The target is a nucleoid DNA-binding protein from Oxalobacteraceae, and the sequence shown may be only one domain of it.

Target sequence: MTQKAFALVLQDLRDGRTHSELTVGMKELLAAVRDTGKAGTITLELKVKPTARGNEVSKVVITDKVTIKAPKPERGDDYFFVTDDDNLSRNHPRQHTLDLREAGSGKPVELKEAMQ

Starting binder sequence: GEEEQEDDDLEFSAVLRRDGGNVTLKLTLKIFAADDDDDDDEEVLERFLEVVEEMLEAFMRFLRRSA

The two are predicted to dock like this:
Amino acid sequence: MTQKAFALVLQDLRDGRTHSELTVGMKELLAAVRDTGKAGTITLELKVKPTARGNEVSKVVITDKVTIKAPKPERGDDYFFVTDDDNLSRNHPRQHTLDLREAGSGKPVELKEAMQ
Amino acid sequence: GEEEQEDDDLEFSAVLRRDGGNVTLKLTLKIFAADDDDDDDEEVLERFLEVVEEMLEAFMRFLRRSA
Repeated sequence: MTQKAFALVLQDLRDGRTHSELTVGMKELLAAVRDTGKAGTITLELKVKPTARGNEVSKVVITDKVTIKAPKPERGDDYFFVTDDDNLSRNHPRQHTLDLREAGSGKPVELKEAMQ
Repeated sequence: GEEEQEDDDLEFSAVLRRDGGNVTLKLTLKIFAADDDDDDDEEVLERFLEVVEEMLEAFMRFLRRSA
């Protein structure tokens, strides 16, 4: 009888539209959190106003507001290598030790990372 | 922090405020990404609504002035 009376109120707000907004919004929020790895929030605000003053309140007006803050995907990052002449390149750093200094002579440019 | 429950990826926040004869209840659920999460969307919503129900019950007793 009185158990879950407020559950029925929550389901009946705005003829069920509030509950529907929460349902759809929660699904979208959880998916966005999963896809982006960022946190999000869902908020239900209820404002309850009595319609009469006095020692007993017999009627109330309930206003609700649902707010969903879903995370957005990042724009994406691009990665570039910094070249020896301070430019940007998508090519991997030269792993070939002497590709450019000698034309096939196999000389050490100087660095160990290129030891062959 | 060890083997805490999956509940660590959910955080409830509640604000109860009286303002000029009105009472405002604001409930926020913050959801954090988990490494591997199979939470059911309906279960999360049900938990959120259960908290809302509990707070609303306390709210209505407060509005009746003697609850």

Every structure and every verdict on binding here is computed, resting on scores of predicted interfaces, and none of it is measured.

The first round puts alanine in place of Glu57. Each round works on the parent sequence, meaning the best design so far, which for now is the starting binder. Glu57 sits on the binder's helix, where its side chain lies against the target's Phe6. With this replacement, the binder is predicted to hold the target about as firmly as before, so the parent sequence stays as it is. Ala57 has no steady contact with the target, and the binder's Leu63 also loses its touch on the target's Val48. Alanine is small and uncharged, and the likely reading is that the glutamate's contact with Phe6 contributes little.

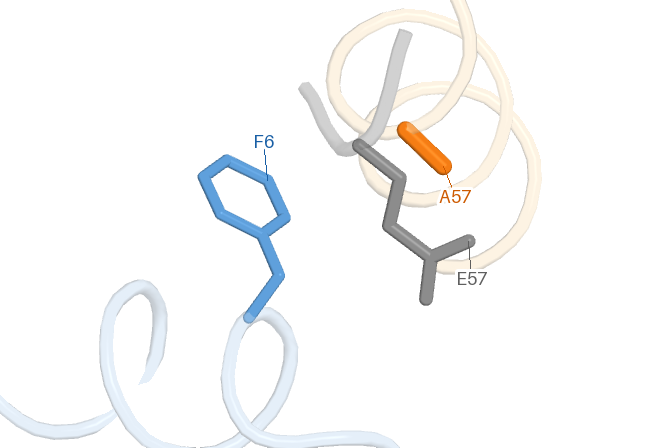
Alanine in place of the binder's Glu57 near the target's Phe6, with the old side chain in gray, the new one in orange and the target's residues in blue. Here and below, any dashes link polar atoms that lie close in one sampled model; only those that persist from model to model count as bonds in the text.

The second round puts tyrosine in place of Val23. This residue lies near the start of the binder strand that runs alongside a strand of the target, and its backbone hydrogen-bonds with the backbone of the target's Val48. The way I see it, tyrosine in place of Val23 is a predicted gain for binding, and it joins the parent sequence. The backbone bond stays, and the new side chain reaches the target's Pro50, as does the binder's Leu63. A large aromatic ring probably suits the nonpolar face of a proline better than the short valine does.

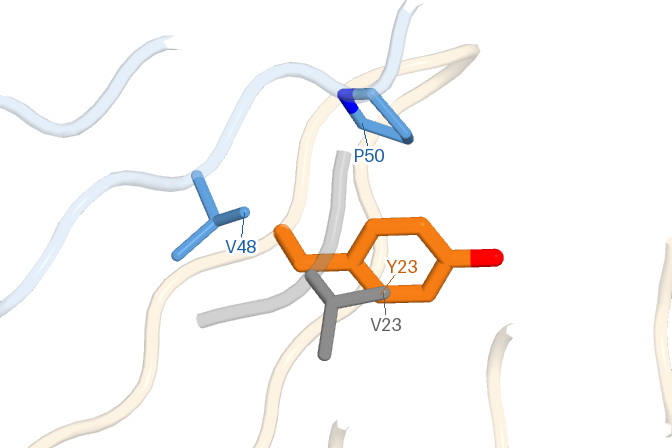
Tyrosine in place of the binder's Val23, shown with the target's Val48 and Pro50.

The third round makes two replacements together on the same strand: glutamate in place of Tyr23 and valine in place of Leu25. In the parent, Tyr23 rests against the target's Pro50, and both residues hold backbone hydrogen bonds, Tyr23 with the target's Val48 and Leu25 with its Leu46. It is this pair that is being evaluated, and the resulting binder is predicted to be a far looser binder of the target than the parent, which is kept. Both backbone bonds survive, but the contact between residue 23 and Pro50 is gone, and Leu56 and Leu63 of the binder each lose a contact too. A charged glutamate is probably a poor match for a proline, though the round cannot say how much of the loss belongs to Val25.

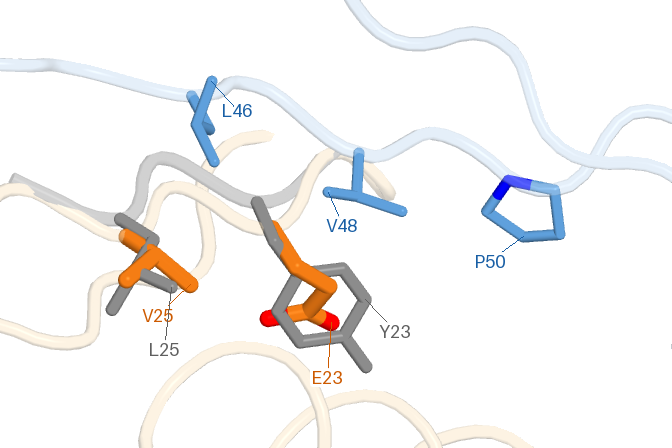
Glutamate in place of the binder's Tyr23 and valine in place of its Leu25, with the target's Leu46, Val48 and Pro50.

The fourth round puts proline in place of Asp41, at the start of the binder's helix. Asp41 touches the target's Lys27 and Leu30 and forms a salt bridge with its Arg34. With proline in place of Asp41, the binder is predicted to hold the target more firmly, and the replacement is carried forward. The salt bridge is lost, yet Pro41 still lies against Lys27 and Leu30 and adds the target's Met26. The likely reason is that a nonpolar side chain fits beside Met26 and Leu30, and that this outweighs the lost charge pairing.

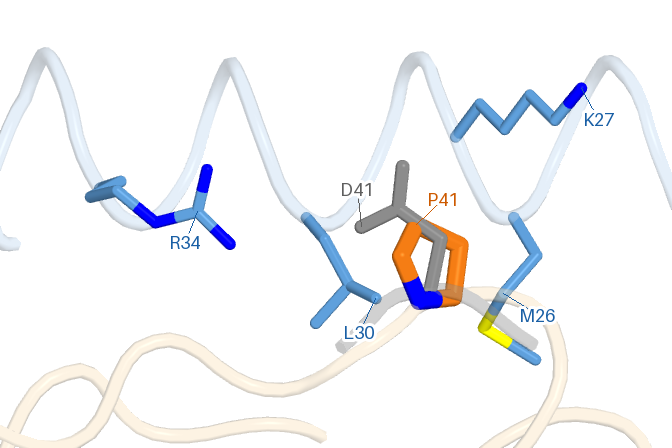
Proline in place of the binder's Asp41, with the target's Met26, Lys27, Leu30 and Arg34.

The fifth round makes two replacements: valine in place of Ile31, at the end of the binder strand, and proline in place of Ala33, in the loop just after it. Ile31 lies against the target's Leu29, Leu30 and Val33 and shares a backbone hydrogen bond with Gly40, while Ala33 touches Gly37. The way I see it, this pair is a predicted non-event for binding, and the parent sequence stands. Val31 keeps every contact of the isoleucine, and Pro33 spreads over the target's Val33, Gly37, Lys38 and Ala39. The extra contacts seem to add little, perhaps because this loop sits at the edge of the interface.

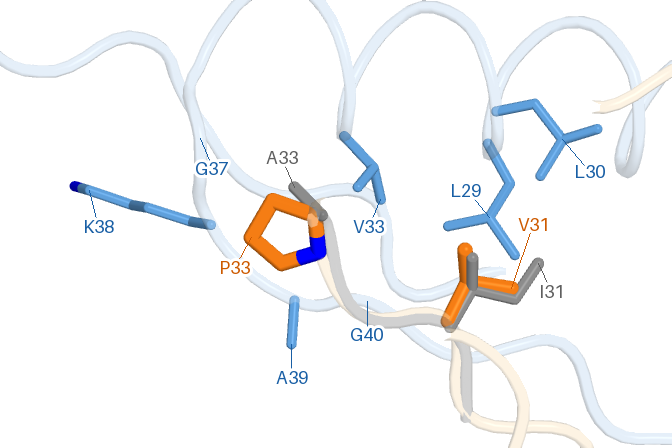
Valine in place of the binder's Ile31 and proline in place of its Ala33, with the target's Leu29, Leu30, Val33, Gly37, Lys38, Ala39 and Gly40.

The sixth round puts valine in place of Leu49, on the binder's helix. Leu49 only grazes the target's Leu10, His19 and Leu22. It is this replacement that is being evaluated, and the resulting binder is predicted to be a looser binder of the target than the parent, which remains in place. Val49 does rest against Leu10, and the binder's Leu56 gains the target's Leu46, while Pro41 loses Met26. Valine is smaller than leucine and may fill the space less well, but these mixed contact changes do not fully explain the loss.

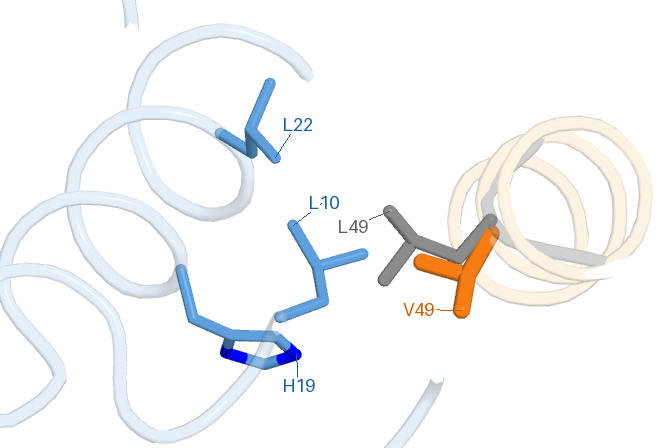
Valine in place of the binder's Leu49, with the target's Leu10, His19 and Leu22.

The seventh round puts arginine in place of Glu54, also on the helix. Glu54 makes no steady contact with the target. With arginine in place of Glu54, the binder is predicted to hold the target about as firmly as the parent, which is unchanged. Arg54 has no steady contact either. Even a swap from negative to positive charge seems to matter little where the side chain does not meet the target.

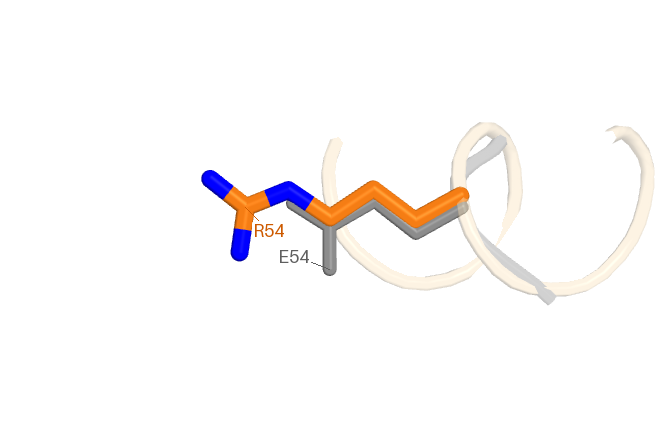
Arginine in place of the binder's Glu54, where no target residue is close enough to be drawn.

The eighth round makes two replacements: arginine in place of Lys30, on the strand, and glycine in place of Ala33, in the loop. Lys30 lies against the target's Thr41, and Ala33 against its Gly37. The way I see it, this pair is a predicted non-event for binding, and neither replacement is kept. Arg30 still touches Thr41, while Gly33 merely brushes the target's Val33. Neighboring Ala34 picks up contacts with Val33 and Arg34 of the target. Arginine keeps lysine's positive charge, which may be why so little changes at position 30.

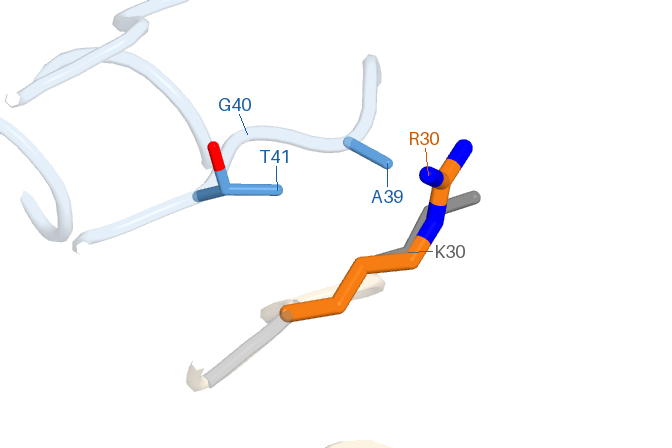
Arginine in place of the binder's Lys30, with the target's Ala39, Gly40 and Thr41.

The ninth round makes two replacements on the helix: alanine in place of Glu53 and methionine in place of Phe59. Glu53 lies against the target's Phe6 and Ala7, and Phe59 against its Val48. It is this pair that is being evaluated, and the resulting binder is predicted to be a tighter binder of the target than the parent, so both replacements go forward. Ala53 keeps Phe6 but gives up Ala7, Met59 keeps Val48, and the binder's Leu29 gains the target's Met26. Removing a charge beside nonpolar Phe6 may help, but the two replacements arrive together, so the credit cannot be divided.

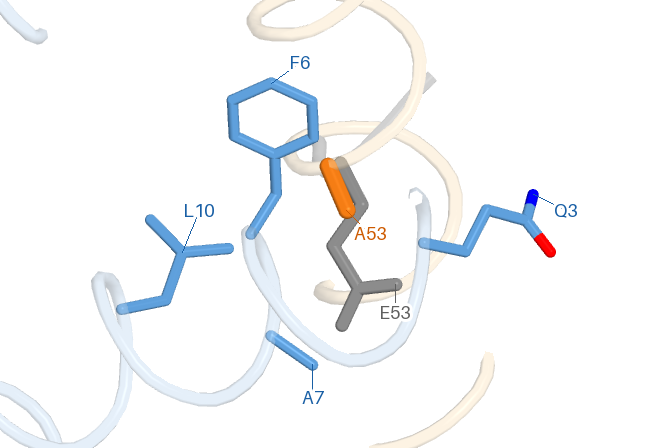
Alanine in place of the binder's Glu53, with the target's Gln3, Phe6, Ala7 and Leu10.

The tenth round puts lysine in place of Gly21, in the loop that leads into the binder strand. Gly21 comes only within grazing distance of the target's Pro50. With lysine in place of Gly21, the binder is predicted to hold the target about as firmly, and the parent sequence does not change. Lys21 grazes Pro50 in the same way. The long charged side chain appears to find no firm partner on the target, which fits the flat result.

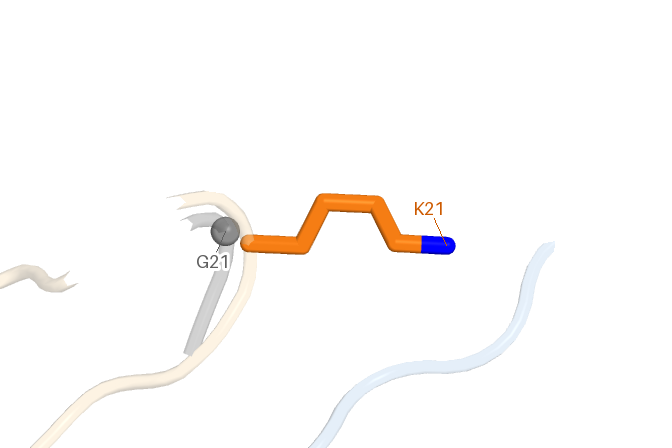
Lysine in place of the binder's Gly21, where no target residue is close enough to be drawn.

The eleventh round makes two replacements: valine in place of Leu27, in the middle of the strand, and glutamine in place of Ala67, the binder's last residue. Leu27 has a backbone hydrogen bond with the target's Leu44, and Ala67 has no steady contact with the target. The way I see it, this pair is a predicted non-event for binding, and the parent is retained. Val27 keeps the backbone bond, Gln67 just brushes the target's Asn55, and the binder's Leu25 touches Leu46. Valine and leucine are both nonpolar, and the contact that counts at position 27 seems to be the backbone's.

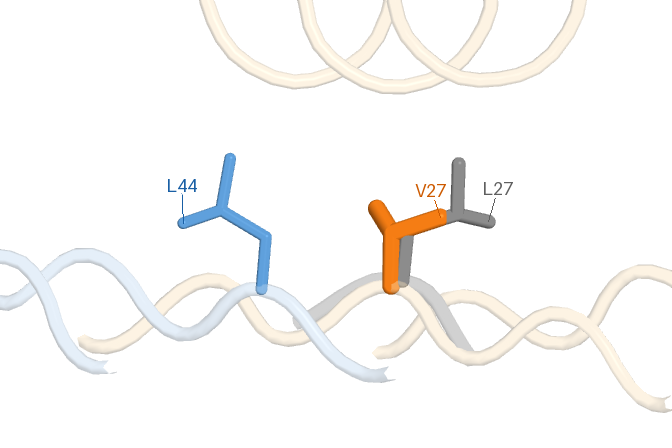
Valine in place of the binder's Leu27, with the target's Leu44.

The twelfth round tries glutamine in place of Ala67 by itself. As before, Ala67 has no steady contact with the target. It is this single replacement that is being evaluated, and the resulting binder is predicted to be about as tight a binder of the target as the parent, which stays. Gln67 now lies against the target's Asn55 and Val57, and the binder's Lys30 reaches Ala39. Contacts made by a polar side chain at the very end of the chain probably add little.

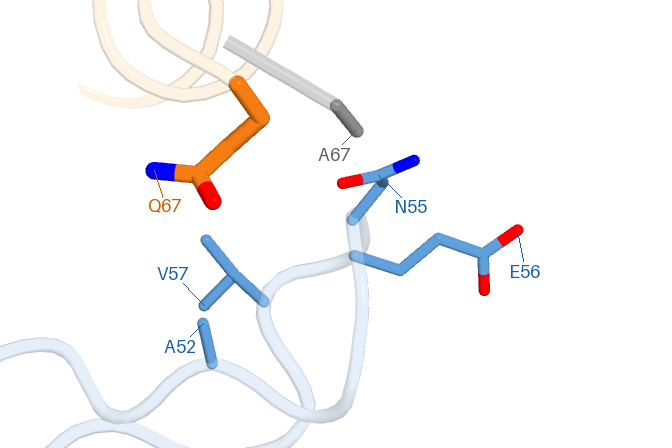
Glutamine in place of the binder's Ala67, with the old binder laid onto the new pose and the target's Ala52, Asn55, Glu56 and Val57 drawn.

The thirteenth round returns to Ile31, with valine in its place and nothing else altered. Ile31 still lies against the target's Leu29, Leu30 and Val33 and bonds through its backbone with Gly40. With valine in place of Ile31, the binder is predicted to hold the target about as firmly, and the isoleucine stays in the parent sequence. Val31 repeats all of those contacts, and the binder's Phe48 gains Met26. Both side chains are nonpolar and close in size, which probably explains why they are interchangeable here.

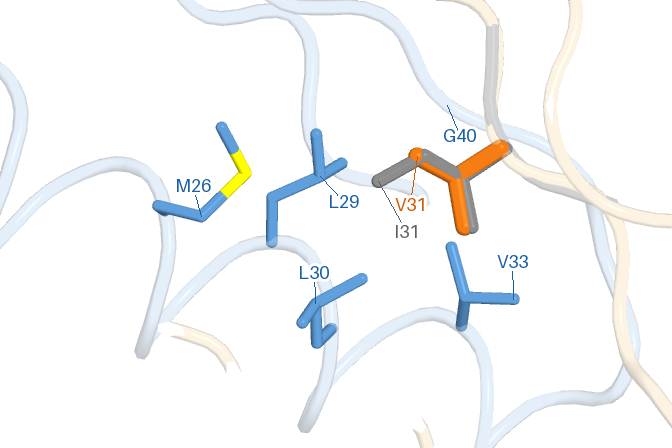
Valine in place of the binder's Ile31, with the target's Met26, Leu29, Leu30, Val33 and Gly40.

The fourteenth round puts glutamate in place of Lys30, on the strand, where the lysine lies against the target's Thr41. The way I see it, glutamate in place of Lys30 is a predicted non-event for binding, and the parent goes on unchanged. Glu30 rests against Thr41 just as the lysine does. Threonine carries no charge, so the sign of the charge facing it may matter little.

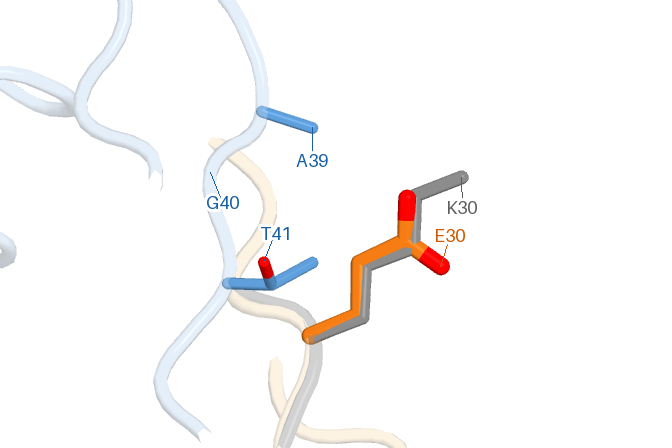
Glutamate in place of the binder's Lys30, with the target's Ala39, Gly40 and Thr41.

The fifteenth round makes two replacements: serine in place of Leu29, on the strand, and lysine in place of Leu56, on the helix. Leu29 lies against the target's Met26 and Ile42 and has a backbone hydrogen bond with Ile42, while Leu56 lies against Phe6, Leu10 and Leu46. It is this pair that is being evaluated, and the resulting binder is predicted to be a far looser binder of the target than the parent, which is kept. Ser29 retains only its backbone bond, and Lys56 only its touch on Phe6. Binder residues Ile31, Glu57 and Met60 lose contacts as well. Polar and charged side chains are likely poor company for these nonpolar target residues, though the round does not show which replacement costs more.

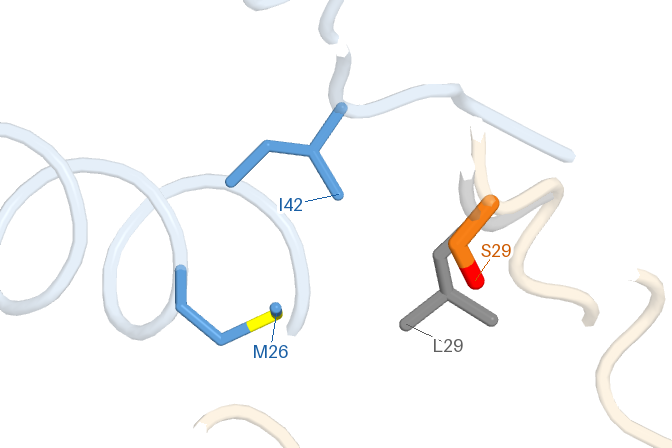
Serine in place of the binder's Leu29, with the target's Met26 and Ile42.

The sixteenth round makes two replacements: valine in place of Ile31 once more, and arginine in place of Glu50, on the helix. Ile31 has the contacts already described, and Glu50 has no steady contact with the target. With this pair, the binder is predicted to hold the target about as firmly, and the parent sequence stays. Val31 again reproduces the isoleucine's contacts, and Arg50 finds no steady partner. As at position 54, a change of charge away from the target seems to pass unnoticed.

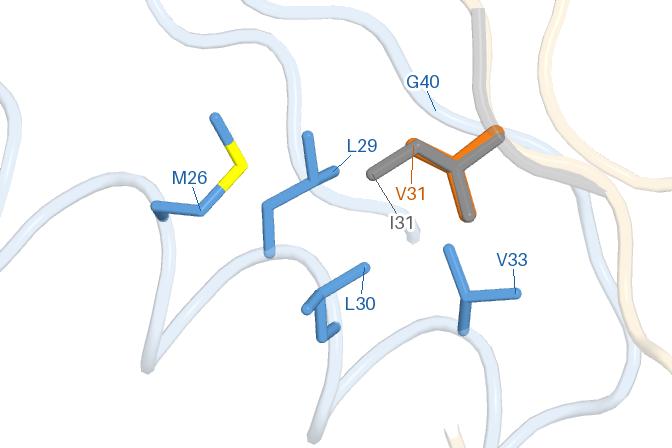
Valine in place of the binder's Ile31, with the target's Met26, Leu29, Leu30, Val33 and Gly40.

The seventeenth round makes two replacements in the loops at either end of the strand: lysine in place of Gly21 and proline in place of Ala33. Gly21 grazes the target's Pro50, and Ala33 touches its Gly37. The way I see it, this pair is a predicted non-event for binding, and neither replacement is adopted. Lys21 still only grazes Pro50, while Pro33 touches Val33, Gly37, Lys38 and Ala39 of the target. Once more, added contact in this loop brings no visible benefit.

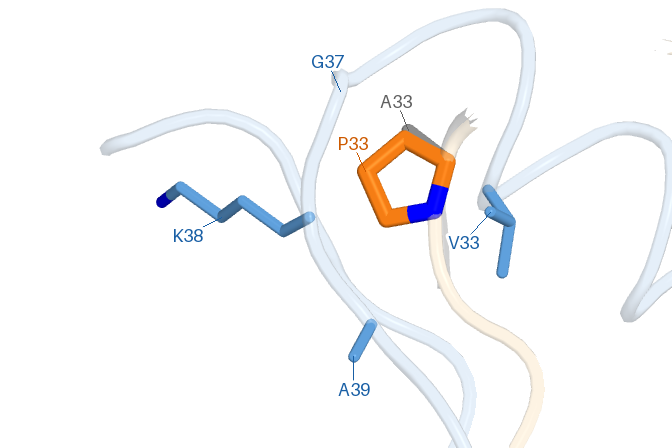
Proline in place of the binder's Ala33, with the target's Val33, Gly37, Lys38 and Ala39.

The eighteenth round tests proline in place of Ala33 alone. Ala33 touches only the target's Gly37. It is this replacement that is being evaluated, and the resulting binder is predicted to be about as tight a binder of the target as the parent, which is left as it stands. Pro33 makes the same four contacts as in the previous round. The contacts alone do not explain why they fail to help.

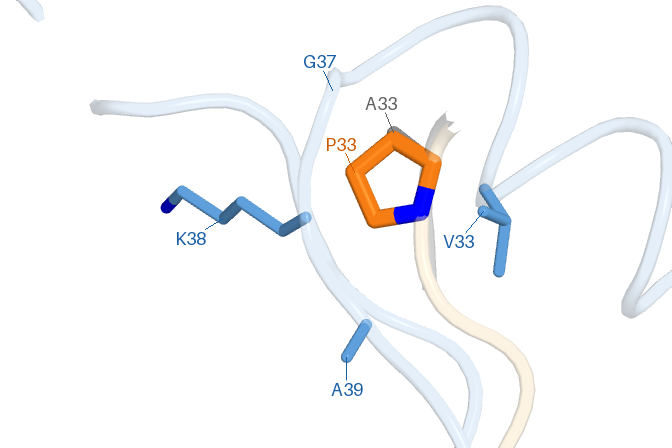
Proline in place of the binder's Ala33, shown alone with the target's Val33, Gly37, Lys38 and Ala39.

The best design is therefore the parent sequence that emerges from the ninth round. It carries Tyr23, Pro41, Ala53 and Met59, and it is predicted to bind far more tightly than the starting binder.

Final binder sequence: GEEEQEDDDLEFSAVLRRDGGNYTLKLTLKIFAADDDDDDPEEVLERFLEVVAEMLEAMMRFLRRSA

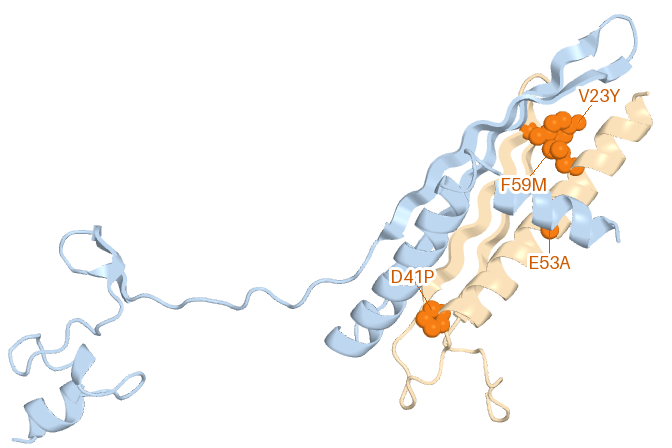
The whole final complex, with the target in pale blue, the binder in pale orange and the side chains that differ from the start as orange spheres.

What this target wants, as far as the predictions go, is a binder strand laid along its own strand and a helix with a nonpolar face. Binder residues 23, 25, 27, 29 and 31 pair through their backbones with the target's Val48, Leu46, Leu44, Ile42 and Gly40. Those bonds persist in every replacement tried there, even in the two binders predicted to be far looser, so they do not seem to be enough by themselves.

The side chains appear to make the difference. In the predictions, position 23 favors an aromatic residue that can rest against Pro50. Position 41 favors proline over aspartate, beside Met26 and Leu30. Position 49 favors leucine over valine. Alanine at 53 with methionine at 59 is favored as a pair. Leucines at 29 and 56 face nonpolar target residues and are best left nonpolar, although they were only changed together. Positions 27 and 31 accept valine as readily as the larger residue they start with.

The predictions are indifferent to the replacements tried at 21, 30, 33, 50, 54, 57 and 67, so effort there is less likely to pay. What they advise against most clearly is placing polar or charged side chains against the target's nonpolar surface. The two steepest predicted losses both involve such replacements, though each came as a pair whose shares remain unknown. A further caution is that a longer list of contacts, as with proline at 33, does not by itself bring a predicted gain in binding.